Target: 3'-5' exonuclease domain-containing protein from Fusarium, possibly a single domain of it.

Target sequence: MISSLTVLKDFIDSIPADATLYLDLEGKSLGRNGTLTIVTILVHPIKVTRLIDVQTLGSAAFTTPGTNGKTIKAILEDPQISKCL

Starting antibody Fv: VH: EVQLLESGGGLVQPGGSLRLTCATSGFTANFYMLSWVRQAPGKGLEWVSSYLNLMGSIYYADSVKGRFTISRDNSKSTLSLHMNSLRAEDSALYFCAKAASVSGLYFHIDSWGQGTLVTVSS VL: DIQMTQSPSTLSASVGDRVTITCRASQSISSYLAWYQQKPGKAPKLLIYTASNLESGVPSRFSGSGSGTEFTLTISSLQPDDFATYYCQHYYRPPYTFGQGTKVEIK

Folding the sequences together gives this model.
């Protein structure tokens, strides 16, 4: 479980440029009053799975840059990175 | 109860500017999208812009890119649309809308404001 | 961009009629389609989300179906309160376009 910005930055830096990401979004009562709590990312082909604690990190889970300026937001929005939701 | 209250509409000349504001209340969720949707008199609904909470993602319709700016101030519970270089075709009733996700990054509008009227004419 | 085309543009019907409105996407949107009802001078109201899920408080005479590129909204027995304009919207990816609308009128 990634619950600190330091560990998050290390994870972002570890994602290969040619990776395929498998994503799962989990929360309490998703829908009209939904709260997102966890984003699960499986990094293929290295078979690394990480759980990002959105409940603890809030918006910083998505906006915190790694060493090269990449954020989870940028990775999720980049059409050149293969993603499965 | 979710409430969305738009304000800031009015009469403006072509090339002018307006700032629309939507006061948002009654939802405690963190995973939602806020949108502006407009409707010209006697016409259909047109999506204008969206702001995705948490991620801060911002999207615009091609017809407004470079002229309109959406922003969210969570501390004041407001959504804003700054409209510059206004044209006659921007004349419409502008709705503030809140969208929810039941799965993934797919957000359907579940709540609408009453709209604020923008008229662009000389 | 994904275009949404509704048919018919206008529909005349009597109370008690079964009404079907079609929405077609220019490319697949999976099931990420919503239907809205709008009465004159009012804000739109959500009826159906994710193609077939009925929003809480919406009468059971409304139903939705479809996936991919073709979707339908059905009113099984039209009531006086149902004379309105209906819009589909996809939310698969930006831009989140609407259909042009279907006005349901009294015959």
């Amino acid at each position: 479980m990634i619950s600190s910005l330091t560990v998050l930055k290390d994870f972002i830096d570890s994602i290969p440029a040619d990776a395929t990401l498998y994503l799962d979004l989990e929360g309490k009562s998703l829908g009209r009053n939904g709260t997102l709590t966890i984003v699960t990312i499986l990094v293929h082909p290295i078979k690394v799975t990480r759980l990002i604690d959105v409940q603890t990190l809030g918006s910083a889970a998505f906006t915190t840059p790694g060493t090269n300026g990449k954020t989870i937001k940028a990775i999720l929005e980049d059409p050149q990175i293969s993603k499965c939701l | 109860e979710v409430q969305l209250l738009e304000s800031g509409g009015g009469l403006v000349q072509p090339g002018g500017s307006l700032r629309l504001t939507c006061a948002t209340s009654g939802f405690t969720a963190n995973f939602y999208m806020l949108s502006w949707v407009r409707q010209a008199p006697g016409k259909g609904l047109e999506w204008v812009s969206s702001y995705l909470n948490l991620m801060g993602s911002i999207y615009y319709a091609d017809s407004v890119k470079g002229r309109f700016t959406i922003s969210r101030d969570n501390s004041k519970s407001t959504l804003s649309l700054h409209m510059n270089s206004l044209r006659a075709e921007d004349s419409a009733l502008y709705f503030c809308a809140k969208a929810a996700s039941v799965s993934g990054l797919y957000f359907h509008i579940d709540s609408w404001g009453q709209g604020t009227l923008v008229t662009v004419s000389s | 961009d994904i275009q949404m085309t509704q048919s018919p543009s206008t529909l005349s019907a009597s109370v008690g009629d079964r009404v079907t409105i079609t929405c077609r996407a220019s490319q697949s949107i999976s099931s990420y389609l919503a239907w809205y009802q709008q009465k004159p001078g009012k804000a739109p109201k959500l009826l159906i989300y994710t193609a077939s899920n009925l929003e809480s408080g919406v009468p059971s005479r409304f139903s939705g179906s479809g996936s991919g590129t073709e979707f339908t909204l059905t009113i099984s027995s039209l009531q006086p309160d149902d004379f309105a304009t209906y819009y589909c919207q996809h939310y698969y990816r930006p831009p989140y376009t609407f259909g042009q609308g279907t006005k349901v009128e009294i015959k």

All complexes here are models, and every binding outcome is predicted from them rather than measured.

## Candidate 1: VH p.Asn30Leu

Asn30 in CDR-H1 (numbering runs sequentially along each chain) rests against target Thr35 and hydrogen-bonds to the Leu36 backbone. The predicted call for leucine is reduced binding, so the starting design remains the template. The model cannot place this variant reliably. Leucine lacks a polar side chain, which probably leaves that target backbone group without a partner.

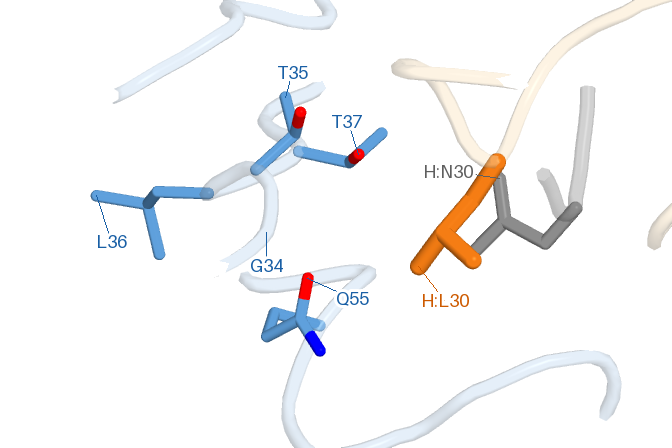
VH p.Asn30Leu near target Gly34, Thr35 and Leu36, with the old side chain gray, the new one orange and the target blue. These views use one predicted model apiece and draw its polar contacts as dashes; the discussion ignores those that don't recur across predictions.

## Candidate 2: VH p.Gly56Leu

Gly56 in CDR-H2 offers only a backbone hydrogen bond to target Lys73. The modelled effect of leucine is favorable, and this becomes the template. Leu56 keeps the bond and lies against target Ser59 and Thr63, apparently filling vacant space. Nearby, VH Leu54 reaches target Val54 and trades packing against Ser59 for a backbone hydrogen bond, while VH Tyr59 bonds to target Glu77.

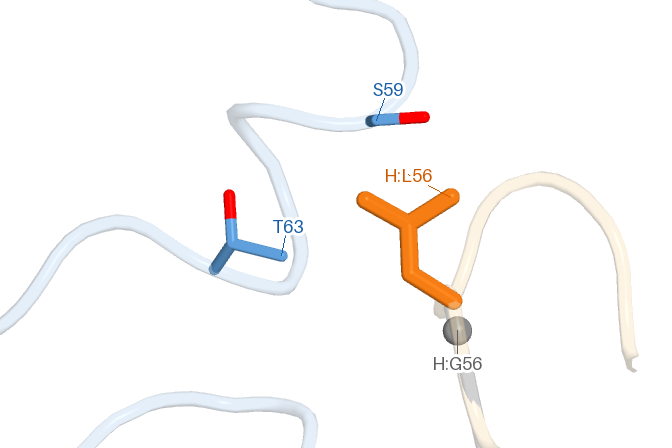
VH p.Gly56Leu beside target Ser59 and Thr63.

## Candidate 3: VH p.Leu54Tyr

Leu54 in CDR-H2 nestles among target Leu36, Val54, Gly58 and Phe62. With tyrosine, predicted association is strongly disfavored relative to the template, which stays. No dependable binding geometry emerges. This largely hydrophobic pocket is likely too tight for a rigid ring tipped with a hydroxyl.

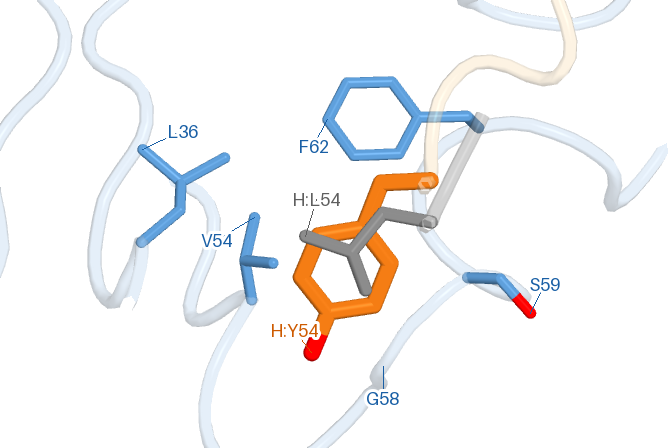
VH p.Leu54Tyr among target Leu36, Val54, Gly58, Ser59 and Phe62.

## Candidate 4: VH p.Asn30Ile

In the current template, Asn30 contacts target Thr35 and hydrogen-bonds to the backbones of Gly34 and Leu36. With isoleucine, the binder is expected to grip worse, and the mutation is dropped. Ile30 only grazes target Leu36 and Val54, the binder shifts, and VH Ala29 and Leu54 lose contacts. Both hydrophobic replacements suggest that the amide helps hold this loop in register.

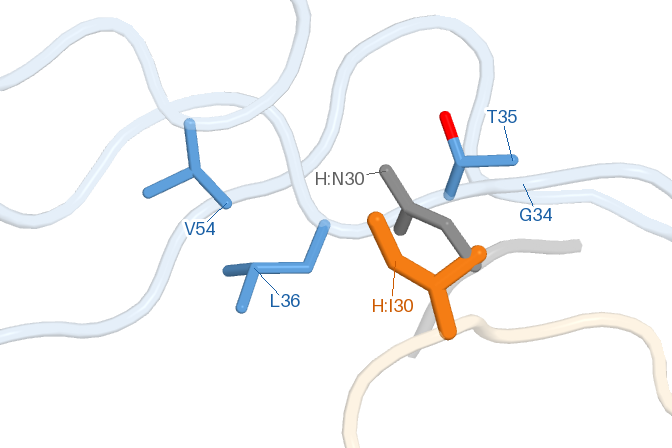
VH p.Asn30Ile near target Gly34, Thr35, Leu36 and Val54.

## Candidate 5: VH p.Ser57Glu

Ser57 in CDR-H2 hydrogen-bonds to target Glu77. Glutamate is predicted to reduce binding sharply, so serine stays. The complex is too uncertain to read contacts from, but replacing a small hydrogen-bond donor with a longer acid plausibly costs the bond and adds repulsion.

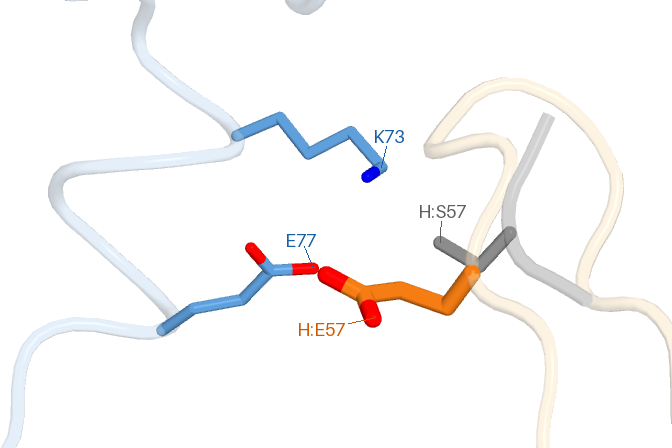
VH p.Ser57Glu near target Lys73 and Glu77.

## Candidate 6: VH p.Phe31Thr

Phe31 in CDR-H1 covers target Leu25 and Leu36 and shares a backbone hydrogen bond with Gly34. Threonine's computed effect is unfavorable, and the template is unchanged. Thr31 retains only the Leu36 contact, and contacts also disappear in CDR-H2 and CDR-H3. It seems too small to stand in for the phenyl ring on this hydrophobic patch.

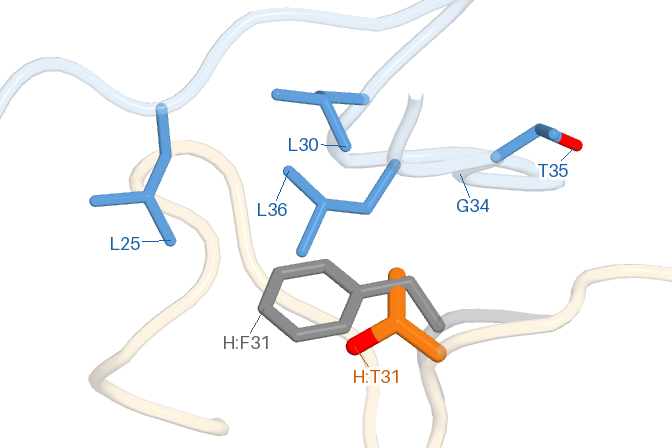
VH p.Phe31Thr against target Leu25, Gly34 and Leu36.

## Candidate 7: VH p.Leu105Pro

Leu105 in CDR-H3 touches three target leucines, Leu25, Leu76 and Leu85. For the proline variant, modelled association falls far below the template's, so leucine is kept. The binder finds no convincing placement. Proline has less reach and restricts the backbone, so it probably both uncovers the leucines and distorts the loop.

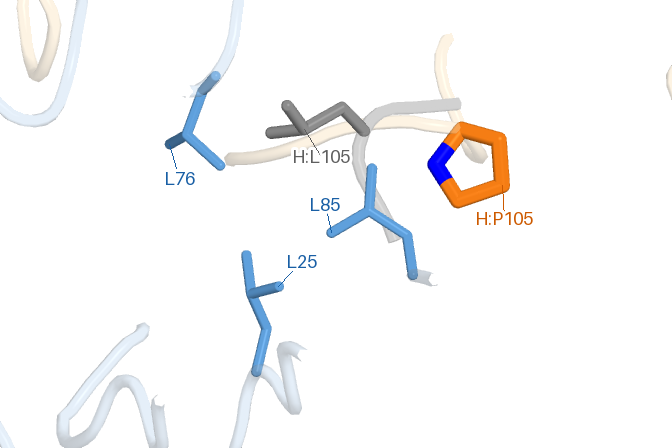
VH p.Leu105Pro laid onto the template's pose, with target Leu25, Leu76 and Leu85.

## Candidate 8: VH p.Ser101Trp

Ser101 in CDR-H3 meets the target through a backbone hydrogen bond with Gly31. With tryptophan, the binder is predicted to grip better, making this the new template. The indole spreads over target Leu25, Glu26, Gly27, Gly34, Thr35 and Leu36, where the glycines likely leave room for a broad, flat ring. VH Thr28 gains a backbone hydrogen bond to target Asn33, while VH Asp110 loses one to Arg32.

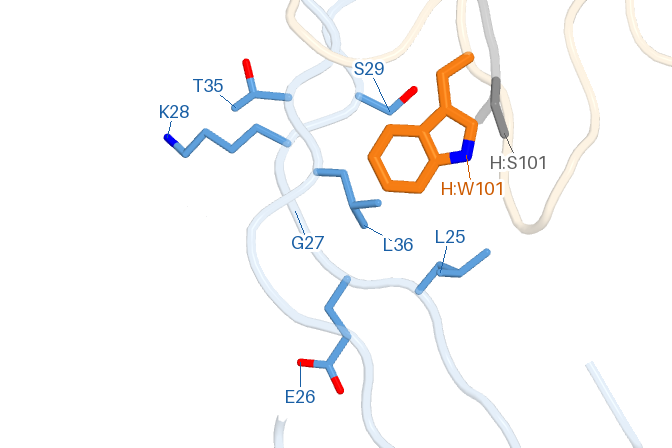
VH p.Ser101Trp over target Leu25, Glu26, Gly27, Thr35 and Leu36.

## Candidate 9: VH p.Phe27Gly

Phe27 in CDR-H1 only brushes target Arg32 and Asn33. The prediction for glycine is much weaker binding, and it is not adopted. The model settles on no trustworthy pose. Such light contacts do not explain the loss; the ring may instead support the shape of CDR-H1, which glycine would loosen.

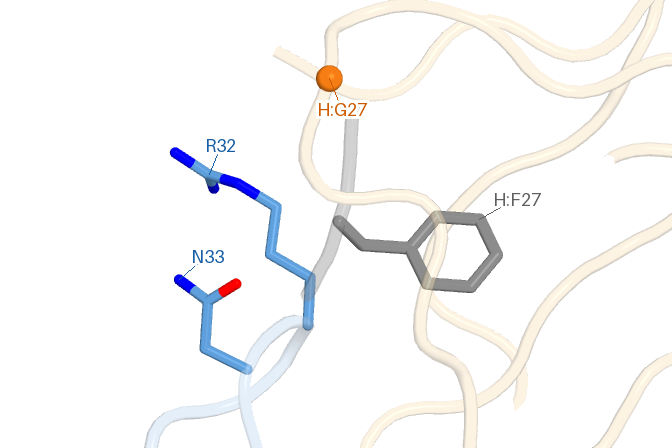
VH p.Phe27Gly laid onto the template's pose, with target Arg32 and Asn33.

## Candidate 10: VH p.Phe31Tyr

Phe31 now sits against target Leu36, with its backbone still bonded to Gly34. Tyrosine comes out unfavorable for predicted binding, so phenylalanine stays. Tyr31 keeps both interactions and also touches target Leu25, so the contacts alone give no explanation. Taken with threonine, the result suggests a preference for a large side chain without a hydroxyl.

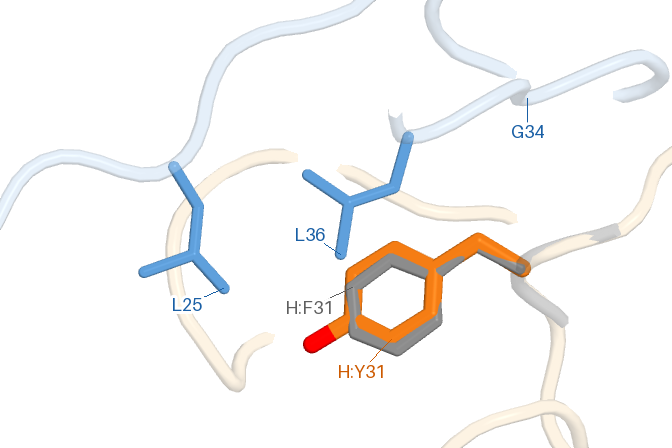
VH p.Phe31Tyr beside target Leu25, Gly34 and Leu36.

## Candidate 11: VH p.Gly104Lys

Gly104 in CDR-H3 makes only glancing contact with target Leu25. For the binder carrying lysine, computed association is favored, and it takes over as the template. Lys104 lies along target Leu85 and hydrogen-bonds to its backbone, though VH Trp101 loses contact with target Glu26. A long chain with an amine tip plausibly provides both packing and a donor.

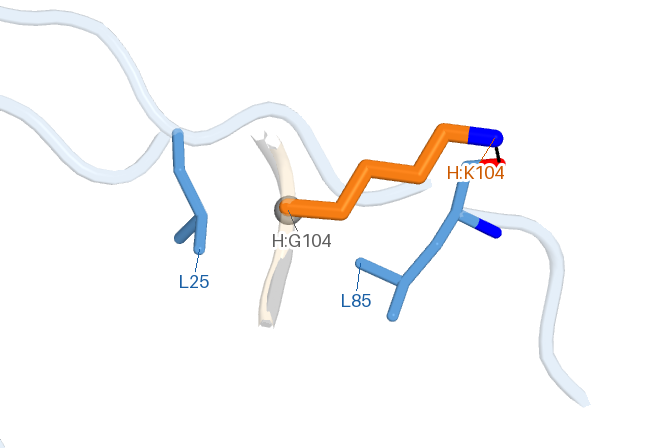
VH p.Gly104Lys near target Leu25 and Leu85.

## Candidate 12: VH p.Ser57Asp

Ser57 still donates its hydrogen bond to target Glu77. With aspartate, the expected grip is far worse, and the template stands. Asp57 forms a salt bridge with target Lys73 but sits close to the like-charged Glu77, and VH Met55 loses target Lys73, Leu76 and Glu77. The salt bridge apparently cannot repay the lost bond and disturbed packing.

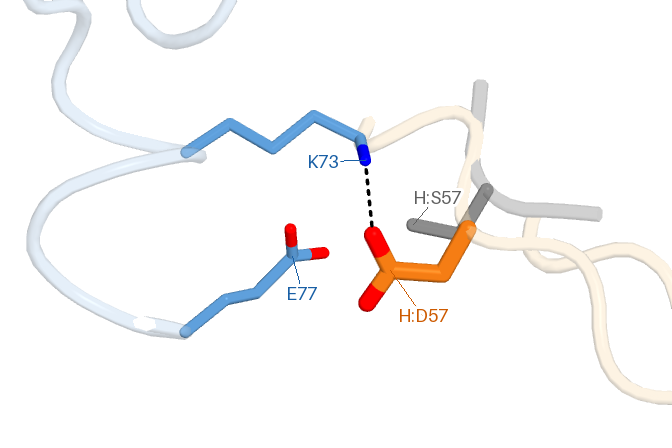
VH p.Ser57Asp near target Lys73 and Glu77.

## Candidate 13: VH p.Leu52Asn

Leu52 in CDR-H2 has no consistent contact with the target. The predicted call for asparagine is reduced binding, so leucine remains. Asn52 makes no lasting contact either, yet VH Val2, Leu54 and Leu105 lose target Arg32, Val54 and Leu25, respectively. The effect looks indirect, perhaps through weaker support for the binding loops.

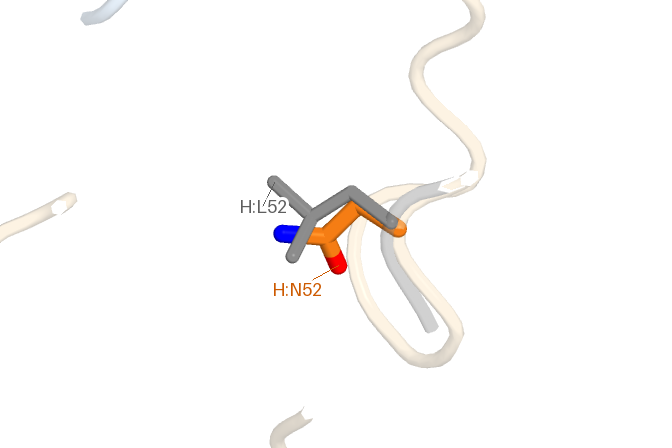
VH p.Leu52Asn, with no target residue close enough to draw.

## Candidate 14: VH p.Thr28Ser

Thr28 in CDR-H1 hydrogen-bonds to target Asn33 through both backbone and side chain. Serine's modelled effect is about neutral, and the template keeps threonine. Ser28 holds only the backbone bond, suggesting that the side-chain bond and methyl group add little.

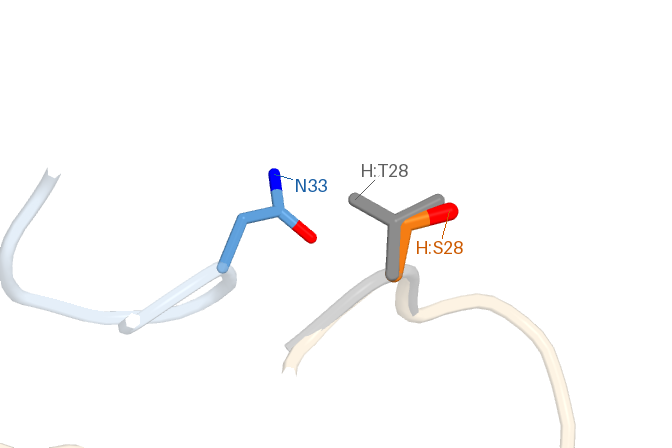
VH p.Thr28Ser beside target Asn33.

## Candidate 15: VH p.Ala29Pro

Ala29 in CDR-H1 tucks against target Asn33 and Gly34. With proline, predicted association is disfavored, and alanine is retained. Pro29 touches the same residues, so the contacts do not account for the difference. Its ring may strain a stretch of backbone that makes several hydrogen bonds to the target.

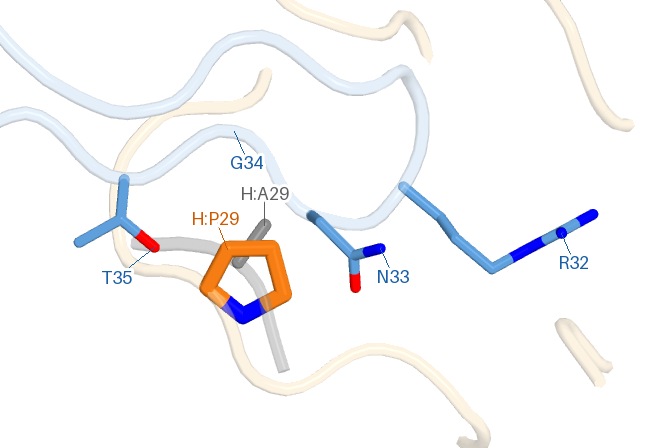
VH p.Ala29Pro along target Arg32, Asn33, Gly34 and Thr35.

## Candidate 16: VH p.Ser57Trp

Ser57's contact remains its hydrogen bond to target Glu77. With tryptophan, the binder is predicted to grip much worse, so the template holds. Trp57 leans on target Leu76 and Glu77 without that bond. VH Leu54 and Leu56 pick up some packing, but Leu54 loses target Val54 and its bond to Ser59, and Met55 loses Lys73. Since both acids and a neutral aromatic fare badly, the site probably needs a small, neutral donor.

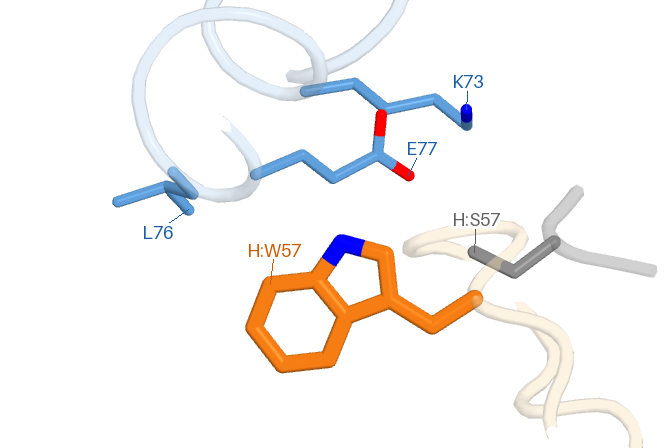
VH p.Ser57Trp near target Lys73, Leu76 and Glu77.

## What this target wants

The best design is candidate 11, combining VH p.Gly56Leu, p.Ser101Trp and p.Gly104Lys. It has a confidently modelled interface and is predicted to bind far better than the start.

Its sequence: VH: EVQLLESGGGLVQPGGSLRLTCATSGFTANFYMLSWVRQAPGKGLEWVSSYLNLMLSIYYADSVKGRFTISRDNSKSTLSLHMNSLRAEDSALYFCAKAAWVSKLYFHIDSWGQGTLVTVSS VL: DIQMTQSPSTLSASVGDRVTITCRASQSISSYLAWYQQKPGKAPKLLIYTASNLESGVPSRFSGSGSGTEFTLTISSLQPDDFATYYCQHYYRPPYTFGQGTKVEIK

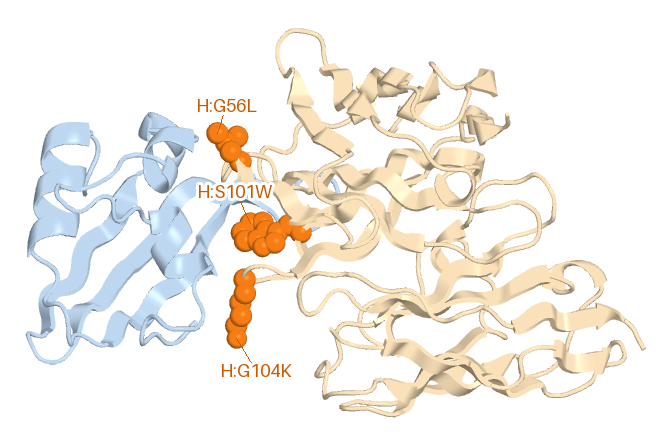
The final complex, with the target pale blue, the binder pale orange and the mutated side chains as orange spheres.

VH carries this interface, and the predictions favor adding side chains where small residues leave target surface unused. That means leucine at 56 against target Ser59, tryptophan at 101 across the patch around Leu25, Gly27 and Leu36, and lysine at 104 reaching Leu85.

They also favor keeping the hydrophobic contacts: VH Phe31 on target Leu25 and Leu36, VH Leu54 in the pocket by Phe62, and VH Leu105 on Leu25 and Leu76. The polar anchors are VH Asn30, bonded to the target backbone at Gly34 and Leu36, and VH Ser57, bonded to Glu77. Position 28 accepts threonine or serine.

The models argue against aliphatic replacements at VH 30, acids or bulk at 57, tyrosine at 31 or 54, threonine at 31, and proline at 29 or 105. They also favor leaving VH Phe27 and Leu52 alone, since both seem to matter despite making little or no target contact.